# Reading an antibody interface: variants against an NTF2 fold protein

The target, a bacterial NTF2 fold domain-containing protein: MALVAVSVAGETKHNVSPKDGLVPNAETAIKIAEAVWLPIYGDGIFKKKPFKARLVGDVWVVEGTLPLEMVGGVPLAEISKKDGKILRVSHGQ

The starting antibody Fv: VH: QVQLVQSGAEVKKPGASVKVSCKASGYTDDPLNINWVRQATGQGLEWMGWMDLDFGFTGYAQKFQGRVTMTRNTSISTAYMELSSLRSEDTAVYYCARIVSVEEDGEKKKMIVWGQGTTVTVSS VL: QSVLTQPPSVSAAPGQKVTISCSGSSSNIGAMYVYWYQQLPGTAPKLLIYSNNKRPSGIPDRFSGSKSGTSATLGITGLQTGDEADYYCGTVDRSVKRRLVFGGGTKLTVL

Structure prediction before any mutation:
């Protein structure tokens, strides 16, 4: 991966911009989501495993799961593939 | 054994709010999701929404969005359903319900447990 | 309007057999377990059938459930006057978000 940082006078610190983005794969997206969810929802969030990530455009959509027959919600996070920005945190139905 | 026990009957005037409680007891590994369903006299069953008692997640039926609020007290395993801006057509029996896993005949199956119901009467 | 469709009423004589249908879709009955409830006048609904065709303890075997495609059927044999009640089907629907859905109920009259 070739990275180019251009500094102009009086402005910026070096930044790494990998070709595949800062969140290159589902495993990374899931780890970020877990870290975001844990302080919000507590350790019980892990009862909603497995966590799954799917890529929609340039956004990772990470969700927990419910057993097929259950009614309820799961944690949700939408994370920018490029820079890891947390675009949305919620719980689904 | 899994059990749901609800608060007693309420009489309210139009425009008021009512808050019904549902205490869950009995151990299971299942998520503690409490559904709320109501039934007006001579009418069918109407789903209002659910509350995840463990984590505070909620989901409301569109019809009740903006008038219903579901809350919890985890220390006493109790879910609450509050319905505001009451009208006469809100007169109904309000139930809480929970789907749980059971093992029967060597198979894991889903069962539903209901509270006893709470009668709410809205009259002027 | 109910998500699941049931006939509004059925009737039969004591000792006879009746069936009550419940029609849904691939997002509910076609994918999820069906529950049946008996509601005697002035009482809360009582679970009669779970997991399509299973009876809770205390429910006699003259009550039966079945499911085919997107439809479910409650069967009652040996009708008794005490069976006069409203009967509801219910399941989980997953077309939008998971929620409980119910039929409109069927009034059984035993004549």

The target site combines a helical patch (Tyr41, Gly44, Ile45, Lys47, Lys48), a loop from Leu66 to Val74, strand residues Pro75 and His91, and the terminal Gln93. Numbering is sequential along each chain and follows no antibody scheme. All structures and outcomes here are computed, not measured.

Each mutant is built on and compared with the reference, the best design so far. The first reference is the starting antibody, which cannot be placed reliably on the target, so its contacts are unknown.

## Mutant 1

Problem: Does heavy-chain p.Ser101Leu / light-chain p.Arg98Met weaken or strengthen binding?

Solution: It weakens predicted binding. CDR-H3 and CDR-L3 both become more hydrophobic, but no dependable pose emerges to explain the loss.

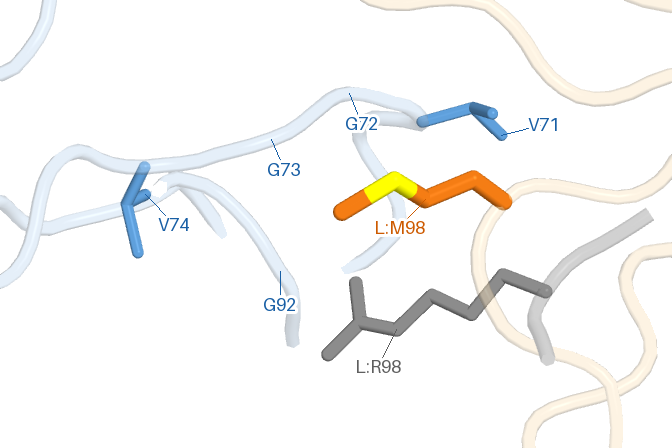
Light-chain p.Arg98Met near target Val71 to Val74, with the old binder overlaid on the new pose (in close-ups, old side chain gray, new orange, target blue). Dashes in these pictures mark polar contacts in a single prediction; only those that persist from model to model count as bonds in the text.

## Mutant 2

Problem: Would heavy-chain p.Gly59Glu / light-chain p.Met32Val make a stronger or weaker candidate?

Solution: Weaker, the prediction suggests. CDR-H2 gains a negative charge and CDR-L1 a shorter, branched side chain, while placement stays uncertain.

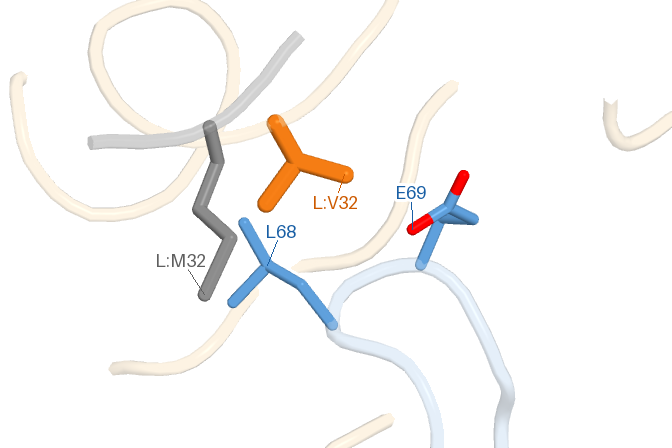
Light-chain p.Met32Val beside target Leu68 and Glu69.

## Mutant 3

Problem: How does heavy-chain p.Asn35Phe / light-chain p.Lys97Tyr affect recognition of the target?

Solution: Predicted recognition suffers. Aromatic rings replace polar side chains in CDR-H1 and CDR-L3 without settling the antibody's position.

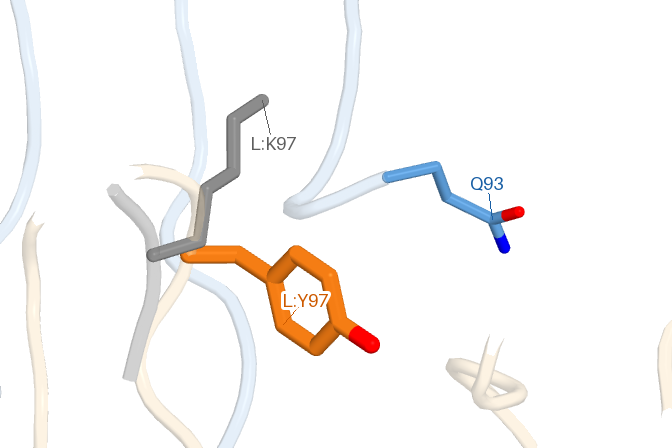
Light-chain p.Lys97Tyr beside target Gln93.

## Mutant 4

Problem: Is it true that heavy-chain p.Asp54Ala / light-chain p.Arg98Trp leaves binding unaffected?

Solution: No, binding is expected to drop. CDR-H2 and CDR-L3 each lose a charge, but there are no trustworthy contacts to interpret.

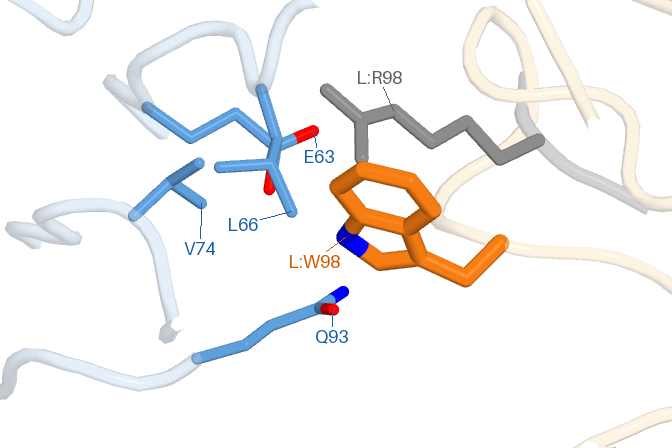
Light-chain p.Arg98Trp near target Leu66, Val74 and Gln93, with the old binder overlaid on the new pose.

## Mutant 5

Problem: Does heavy-chain p.Pro31Leu / light-chain p.Arg94Pro weaken or strengthen binding?

Solution: Neither; predicted binding is about steady, so the reference stays. CDR-H1 loses a backbone-stiffening proline and CDR-L3 gains one, with the pose unresolved.

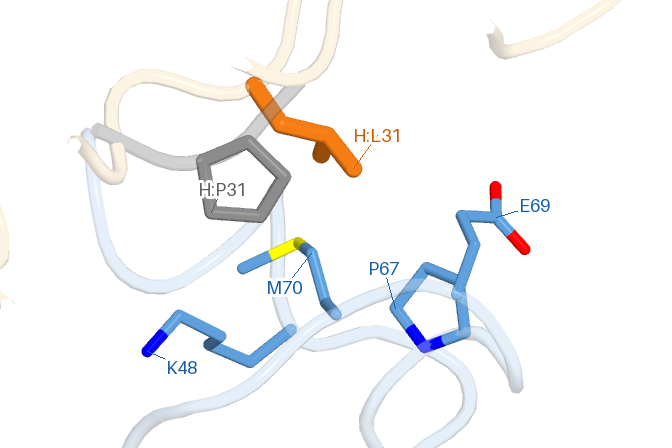
Heavy-chain p.Pro31Leu near target Lys48, Pro67, Glu69 and Met70.

## Mutant 6

Problem: Would heavy-chain p.Thr58Arg / light-chain p.Val92Gly / light-chain p.Arg98Tyr make a stronger or weaker candidate?

Solution: Weaker, as modelled. Positive charge shifts from CDR-L3 to CDR-H2 and glycine adds flexibility, but the uncertain pose leaves the cause open.

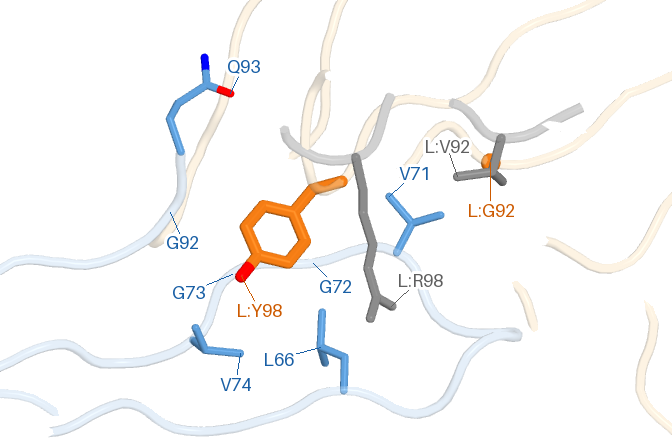
Light-chain p.Arg98Tyr / p.Val92Gly near target Leu66, Val71 to Val74, and Gln93.

## Mutant 7

Problem: What does heavy-chain p.Asp52Asn / p.Phe57Tyr do to recognition?

Solution: Recognition suffers in the prediction. CDR-H2 loses a negative charge and gains a ring hydroxyl, without finding a convincing fit.

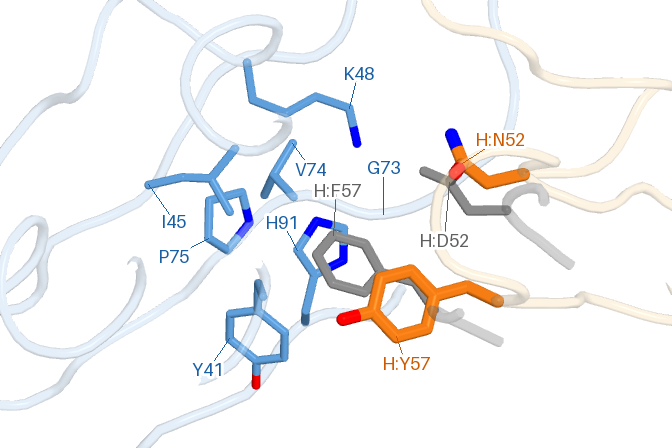
Heavy-chain p.Phe57Tyr / p.Asp52Asn near target Tyr41, Ile45, Lys48 and His91.

## Mutant 8

Problem: Is binding unaffected by light-chain p.Val92Phe / p.Arg99Met?

Solution: No, computed binding drops. CDR-L3 becomes more hydrophobic, but how it would meet the target remains unclear.

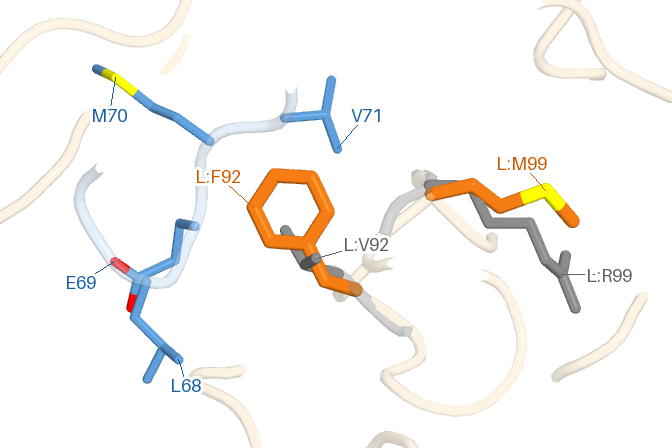
Light-chain p.Val92Phe / p.Arg99Met near target Leu68 to Val71, with the old binder overlaid on the new pose.

## Mutant 9

Problem: Does heavy-chain p.Gly59Thr / light-chain p.Met32Asp / light-chain p.Arg98His weaken or strengthen binding?

Solution: It weakens modelled binding. These polar replacements across three loops yield no reliable pose from which to read a reason.

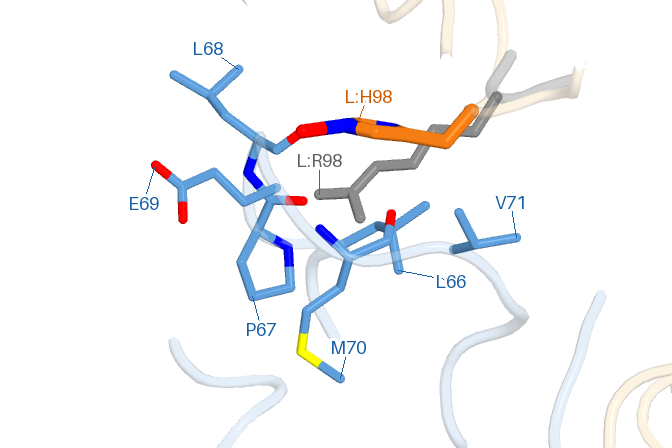
Light-chain p.Arg98His near target Leu66 to Val71, with the old binder overlaid on the new pose.

## Mutant 10

Problem: Would heavy-chain p.Lys110Tyr / light-chain p.Arg98Met make a stronger or weaker candidate?

Solution: Neither; it is predicted to be roughly equivalent. Removing positive charges from CDR-H3 and CDR-L3 leaves placement unsettled, and the start remains the reference.

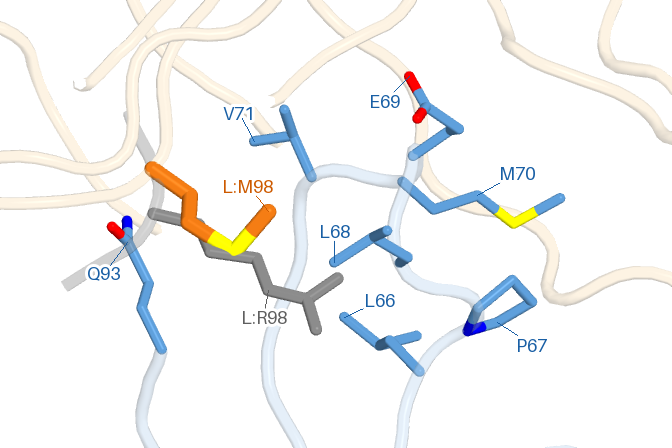
Light-chain p.Arg98Met near target Leu66 to Val71 and Gln93.

## Mutant 11

Problem: How does heavy-chain p.Phe57Trp / light-chain p.Lys97Gln affect recognition?

Solution: Predicted recognition improves greatly, and both changes enter the reference. In a now well-defined pose, heavy-chain Trp57 of CDR-H2 rests against target Tyr41, Ile45, Gly73, Val74, Pro75 and His91, and hydrogen-bonds to that histidine. Light-chain Gln97 makes no lasting contact.

Tryptophan offers a broader ring than phenylalanine and an NH donor, which plausibly suits a hydrophobic patch with a polar edge. Neither change is tested alone, however.

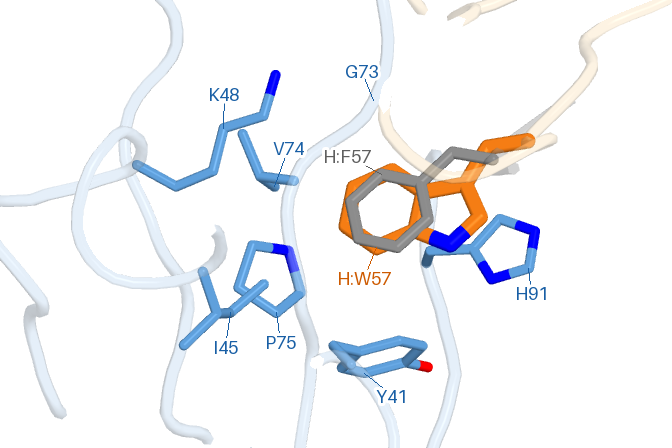
Heavy-chain p.Phe57Trp among target Tyr41, Ile45, Gly73 to Pro75, and His91.

## Mutant 12

Problem: Is it true that heavy-chain p.Pro31Tyr / light-chain p.Arg98Phe leaves binding unaffected? Pro31 in CDR-H1 grazes target Met70. Arg98 in CDR-L3 lies against target Leu66 and Val71 and hydrogen-bonds to the target backbone at Pro67 and Met70.

Solution: No, predicted binding drops, and the reference stays. Heavy-chain Tyr31 meets target Pro67 and Met70, but light-chain Phe98 only brushes target Val71 and Gly72. Heavy-chain Asp30 loses contact with target Met70, and light-chain Tyr33 loses a backbone hydrogen bond with target Glu69. Phenylalanine cannot replace arginine's hydrogen bonds, a loss that may outweigh the added packing.

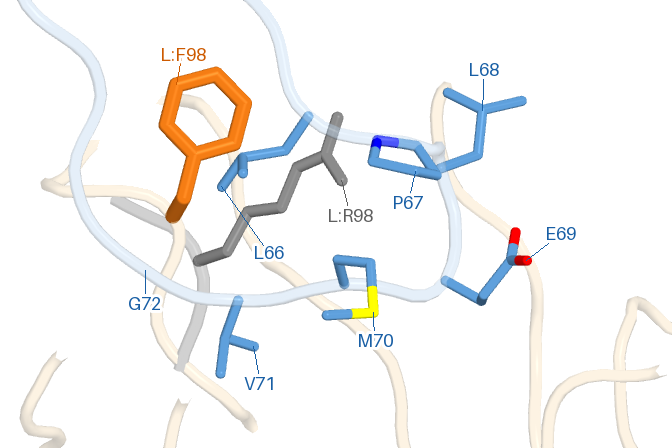
Light-chain p.Arg98Phe beside target Leu66 to Gly72.

## Mutant 13

Problem: Does heavy-chain p.Asn33Ile / light-chain p.Leu100Tyr weaken or strengthen binding? Asn33 in CDR-H1 hydrogen-bonds to the backbone of target Val71, a residue that Leu100 in CDR-L3 just reaches.

Solution: It strengthens predicted binding, and both changes are carried forward. Heavy-chain Ile33 lightly touches target Lys48, Leu66, Val71 and Gly72, while light-chain Tyr100 skims target Glu69 and Val71.

Such faint contacts explain little, so the gain may reflect a wider adjustment. Heavy-chain Asp30 gains a backbone hydrogen bond with target Lys47, and heavy-chain Pro31 and Trp50 settle against target Met70 and Gln93, respectively. Some other heavy-chain packing against target Ile45, Glu69 and Met70 is lost.

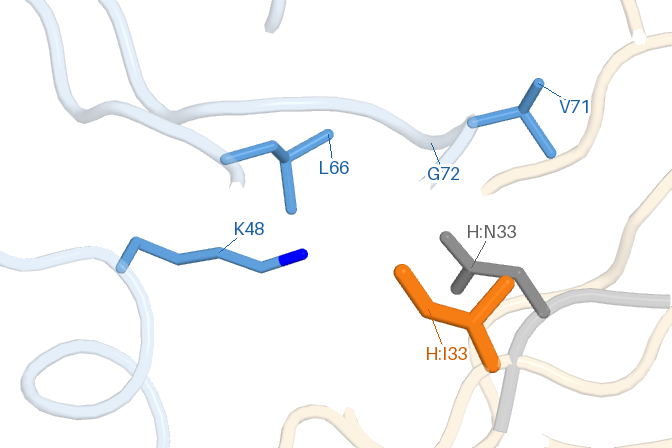
Heavy-chain p.Asn33Ile near target Lys48, Leu66, Val71 and Gly72.

## Mutant 14

Problem: Would light-chain p.Val92Tyr / p.Arg98Trp, both in CDR-L3, make a stronger or weaker candidate? Val92 nestles against target Glu69, Met70 and Val71. Arg98 touches target Val71 and hydrogen-bonds to the target backbone at Pro67 and Met70.

Solution: Far weaker, by prediction, so neither change is kept. Light-chain Tyr92 contacts target Met70 and Val71 and hydrogen-bonds to their backbone. Light-chain Trp98 lies against target Gly92 and Gln93, bonding to the latter's backbone.

Despite further gains nearby, the arginine's bonds disappear, as do the links from heavy-chain Asp30 to target Lys47 and light-chain Met32 to target Leu68. The two bulky rings may disturb how the target loop is held.

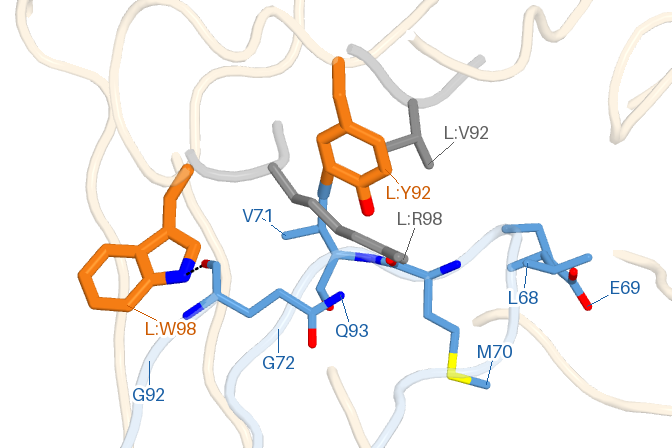
Light-chain p.Arg98Trp / p.Val92Tyr near target Leu68 to Gly72, Gly92 and Gln93.

## Mutant 15

Problem: What does heavy-chain p.Tyr27Phe / p.Phe55Ile / p.Ile99Tyr do to recognition? Tyr27 in CDR-H1 has no persistent contact. Phe55 in CDR-H2 covers target Tyr41, Gly44, Ile45 and Lys48, and Ile99 in CDR-H3 meets target Glu69 and Met70.

Solution: Modelled recognition improves, and all three changes join the reference. Heavy-chain Phe27 stays out of contact, Ile55 keeps its predecessor's partners except target Tyr41, and Tyr99 adds target Pro67. Heavy-chain Asp54 now leans on target Lys47, while heavy-chain Trp50 leaves target Gln93. Less bulk against the helix and more coverage of the loop may both help, but their contributions are not separated.

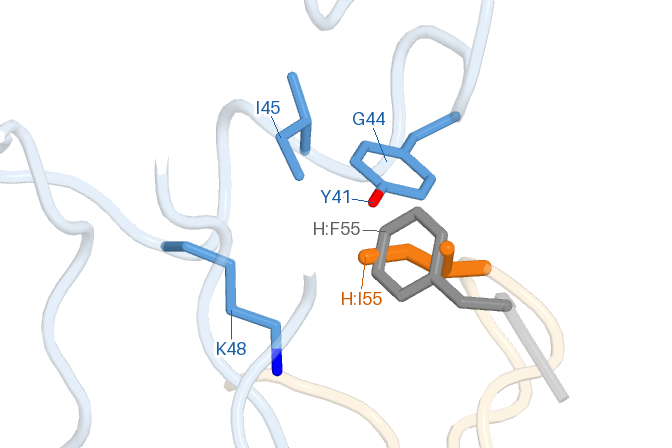
Heavy-chain p.Phe55Ile beside target Tyr41, Gly44, Ile45 and Lys48.

## Mutant 16

Problem: Is binding unaffected by heavy-chain p.Leu32Phe / light-chain p.Gln97Lys? Leu32 in CDR-H1 grazes target Lys47, and Gln97 in CDR-L3 now rests on target Gln93.

Solution: No, expected binding drops, and the reference stays. Heavy-chain Phe32 presses against target Lys47, Lys48 and Met70, while light-chain Lys97 retains target Gln93. Heavy-chain Trp57 loses its hydrogen bond to target His91, and heavy-chain Pro31 leaves target Leu66. The added packing may come at the cost of better-placed interactions.

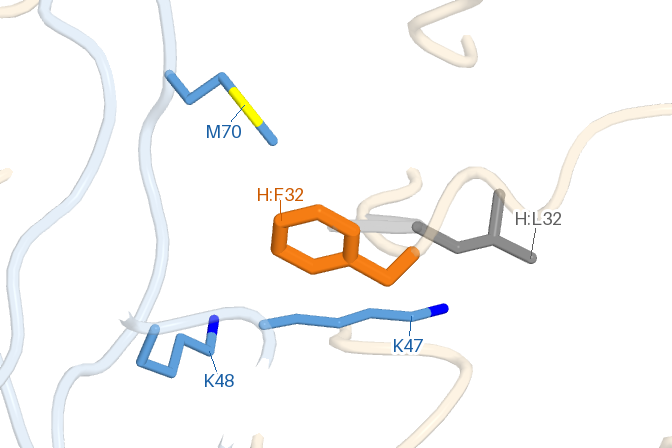
Heavy-chain p.Leu32Phe near target Lys47, Lys48 and Met70.

## Mutant 17

Problem: Does heavy-chain p.Ile55Phe / p.Glu104Asp weaken or strengthen binding? Ile55 in CDR-H2 sits against target Gly44, Ile45 and Lys48, whereas Glu104 in CDR-H3 has no regular target partner.

Solution: It sharply weakens predicted binding, and neither change is kept. Heavy-chain Phe55 regains target Tyr41, but heavy-chain Asp30 loses its backbone hydrogen bond with target Lys47, and heavy-chain Asp54 its packing there. The ring may shift its neighbours away from the helix, although an indirect effect of heavy-chain Asp104, also out of contact, cannot be excluded.

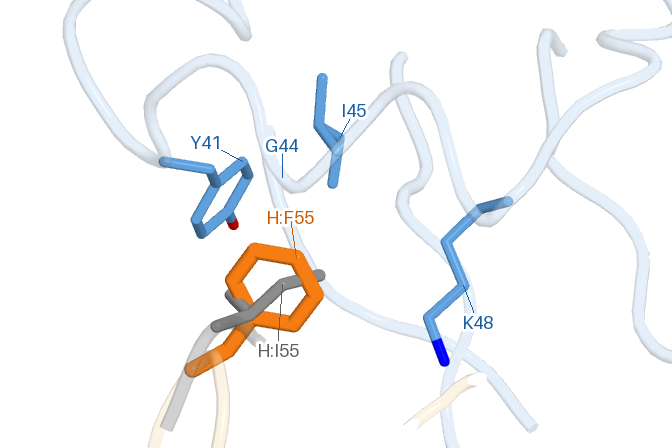
Heavy-chain p.Ile55Phe beside target Tyr41, Gly44, Ile45 and Lys48.

## Mutant 18

Problem: Would heavy-chain p.Asp52Glu / heavy-chain p.Ile55Thr / light-chain p.Tyr33Glu make a stronger or weaker candidate? In CDR-H2, Asp52 forms a salt bridge with target Lys48, and Ile55 touches target Gly44, Ile45 and Lys48. Tyr33 in CDR-L1 lies against target Leu68 and Glu69.

Solution: Much weaker, as computed, so the reference stands. Heavy-chain Glu52 keeps the salt bridge, but heavy-chain Thr55 makes no stable contact, and light-chain Glu33 sits close to the negative target Glu69. Heavy-chain Asp30 and Pro31 also lose contacts. Charge repulsion and lost hydrophobic packing probably combine.

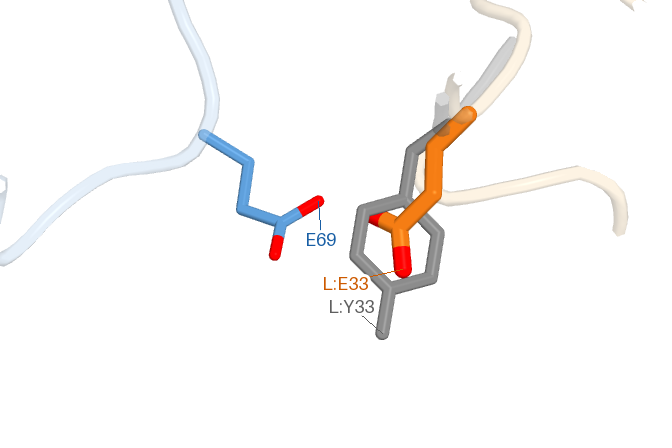
Light-chain p.Tyr33Glu beside target Glu69, with the old binder overlaid on the new pose.

## The best design and what the predictions favor

Mutant 15 ranks best overall, far above the start. It carries heavy-chain p.Tyr27Phe / p.Asn33Ile / p.Phe55Ile / p.Phe57Trp / p.Ile99Tyr and light-chain p.Lys97Gln / p.Leu100Tyr.

Its sequence: VH: QVQLVQSGAEVKKPGASVKVSCKASGFTDDPLIINWVRQATGQGLEWMGWMDLDIGWTGYAQKFQGRVTMTRNTSISTAYMELSSLRSEDTAVYYCARYVSVEEDGEKKKMIVWGQGTTVTVSS VL: QSVLTQPPSVSAAPGQKVTISCSGSSSNIGAMYVYWYQQLPGTAPKLLIYSNNKRPSGIPDRFSGSKSGTSATLGITGLQTGDEADYYCGTVDRSVQRRYVFGGGTKLTVL

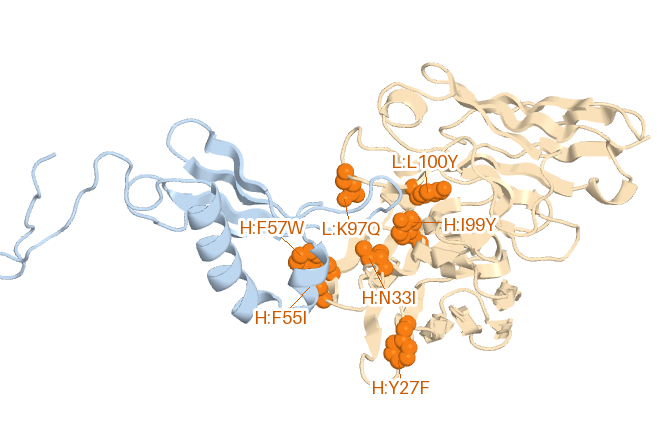
The final complex, with the target pale blue, the binder pale orange and side chains that differ from the start as orange spheres.

Because every mutant combines changes, preferences at single positions are inferences. On the heavy chain, the predictions favor a broad aromatic with a hydrogen-bond donor at 57, spanning target Tyr41, Pro75 and His91, and a compact hydrophobic side chain at 55 against the helix. Acidic heavy-chain Asp52 and Asp54 pair with target Lys48 and Lys47, respectively, and heavy-chain Asp30 adds a backbone hydrogen bond with the latter.

Along the target's Leu66 to Gly73 stretch, they favor nonpolar and aromatic packing from heavy-chain Pro31, Ile33, Trp50 and Tyr99 and light-chain Met32, Tyr33, Tyr35 and Val92. Two basic residues complete the fit: heavy-chain Lys110 pairs with target Glu69, and light-chain Arg98 hydrogen-bonds to the backbone of target Pro67.

The predictions disfavor designs that put negative charge beside target Glu69, a small polar residue at heavy-chain 55, or aromatic bulk at heavy-chain 31, 32 or 55 or light-chain 92 or 98. New contacts appear to be a poor trade when they cost the hydrogen bonds to target Lys47, Pro67 or His91.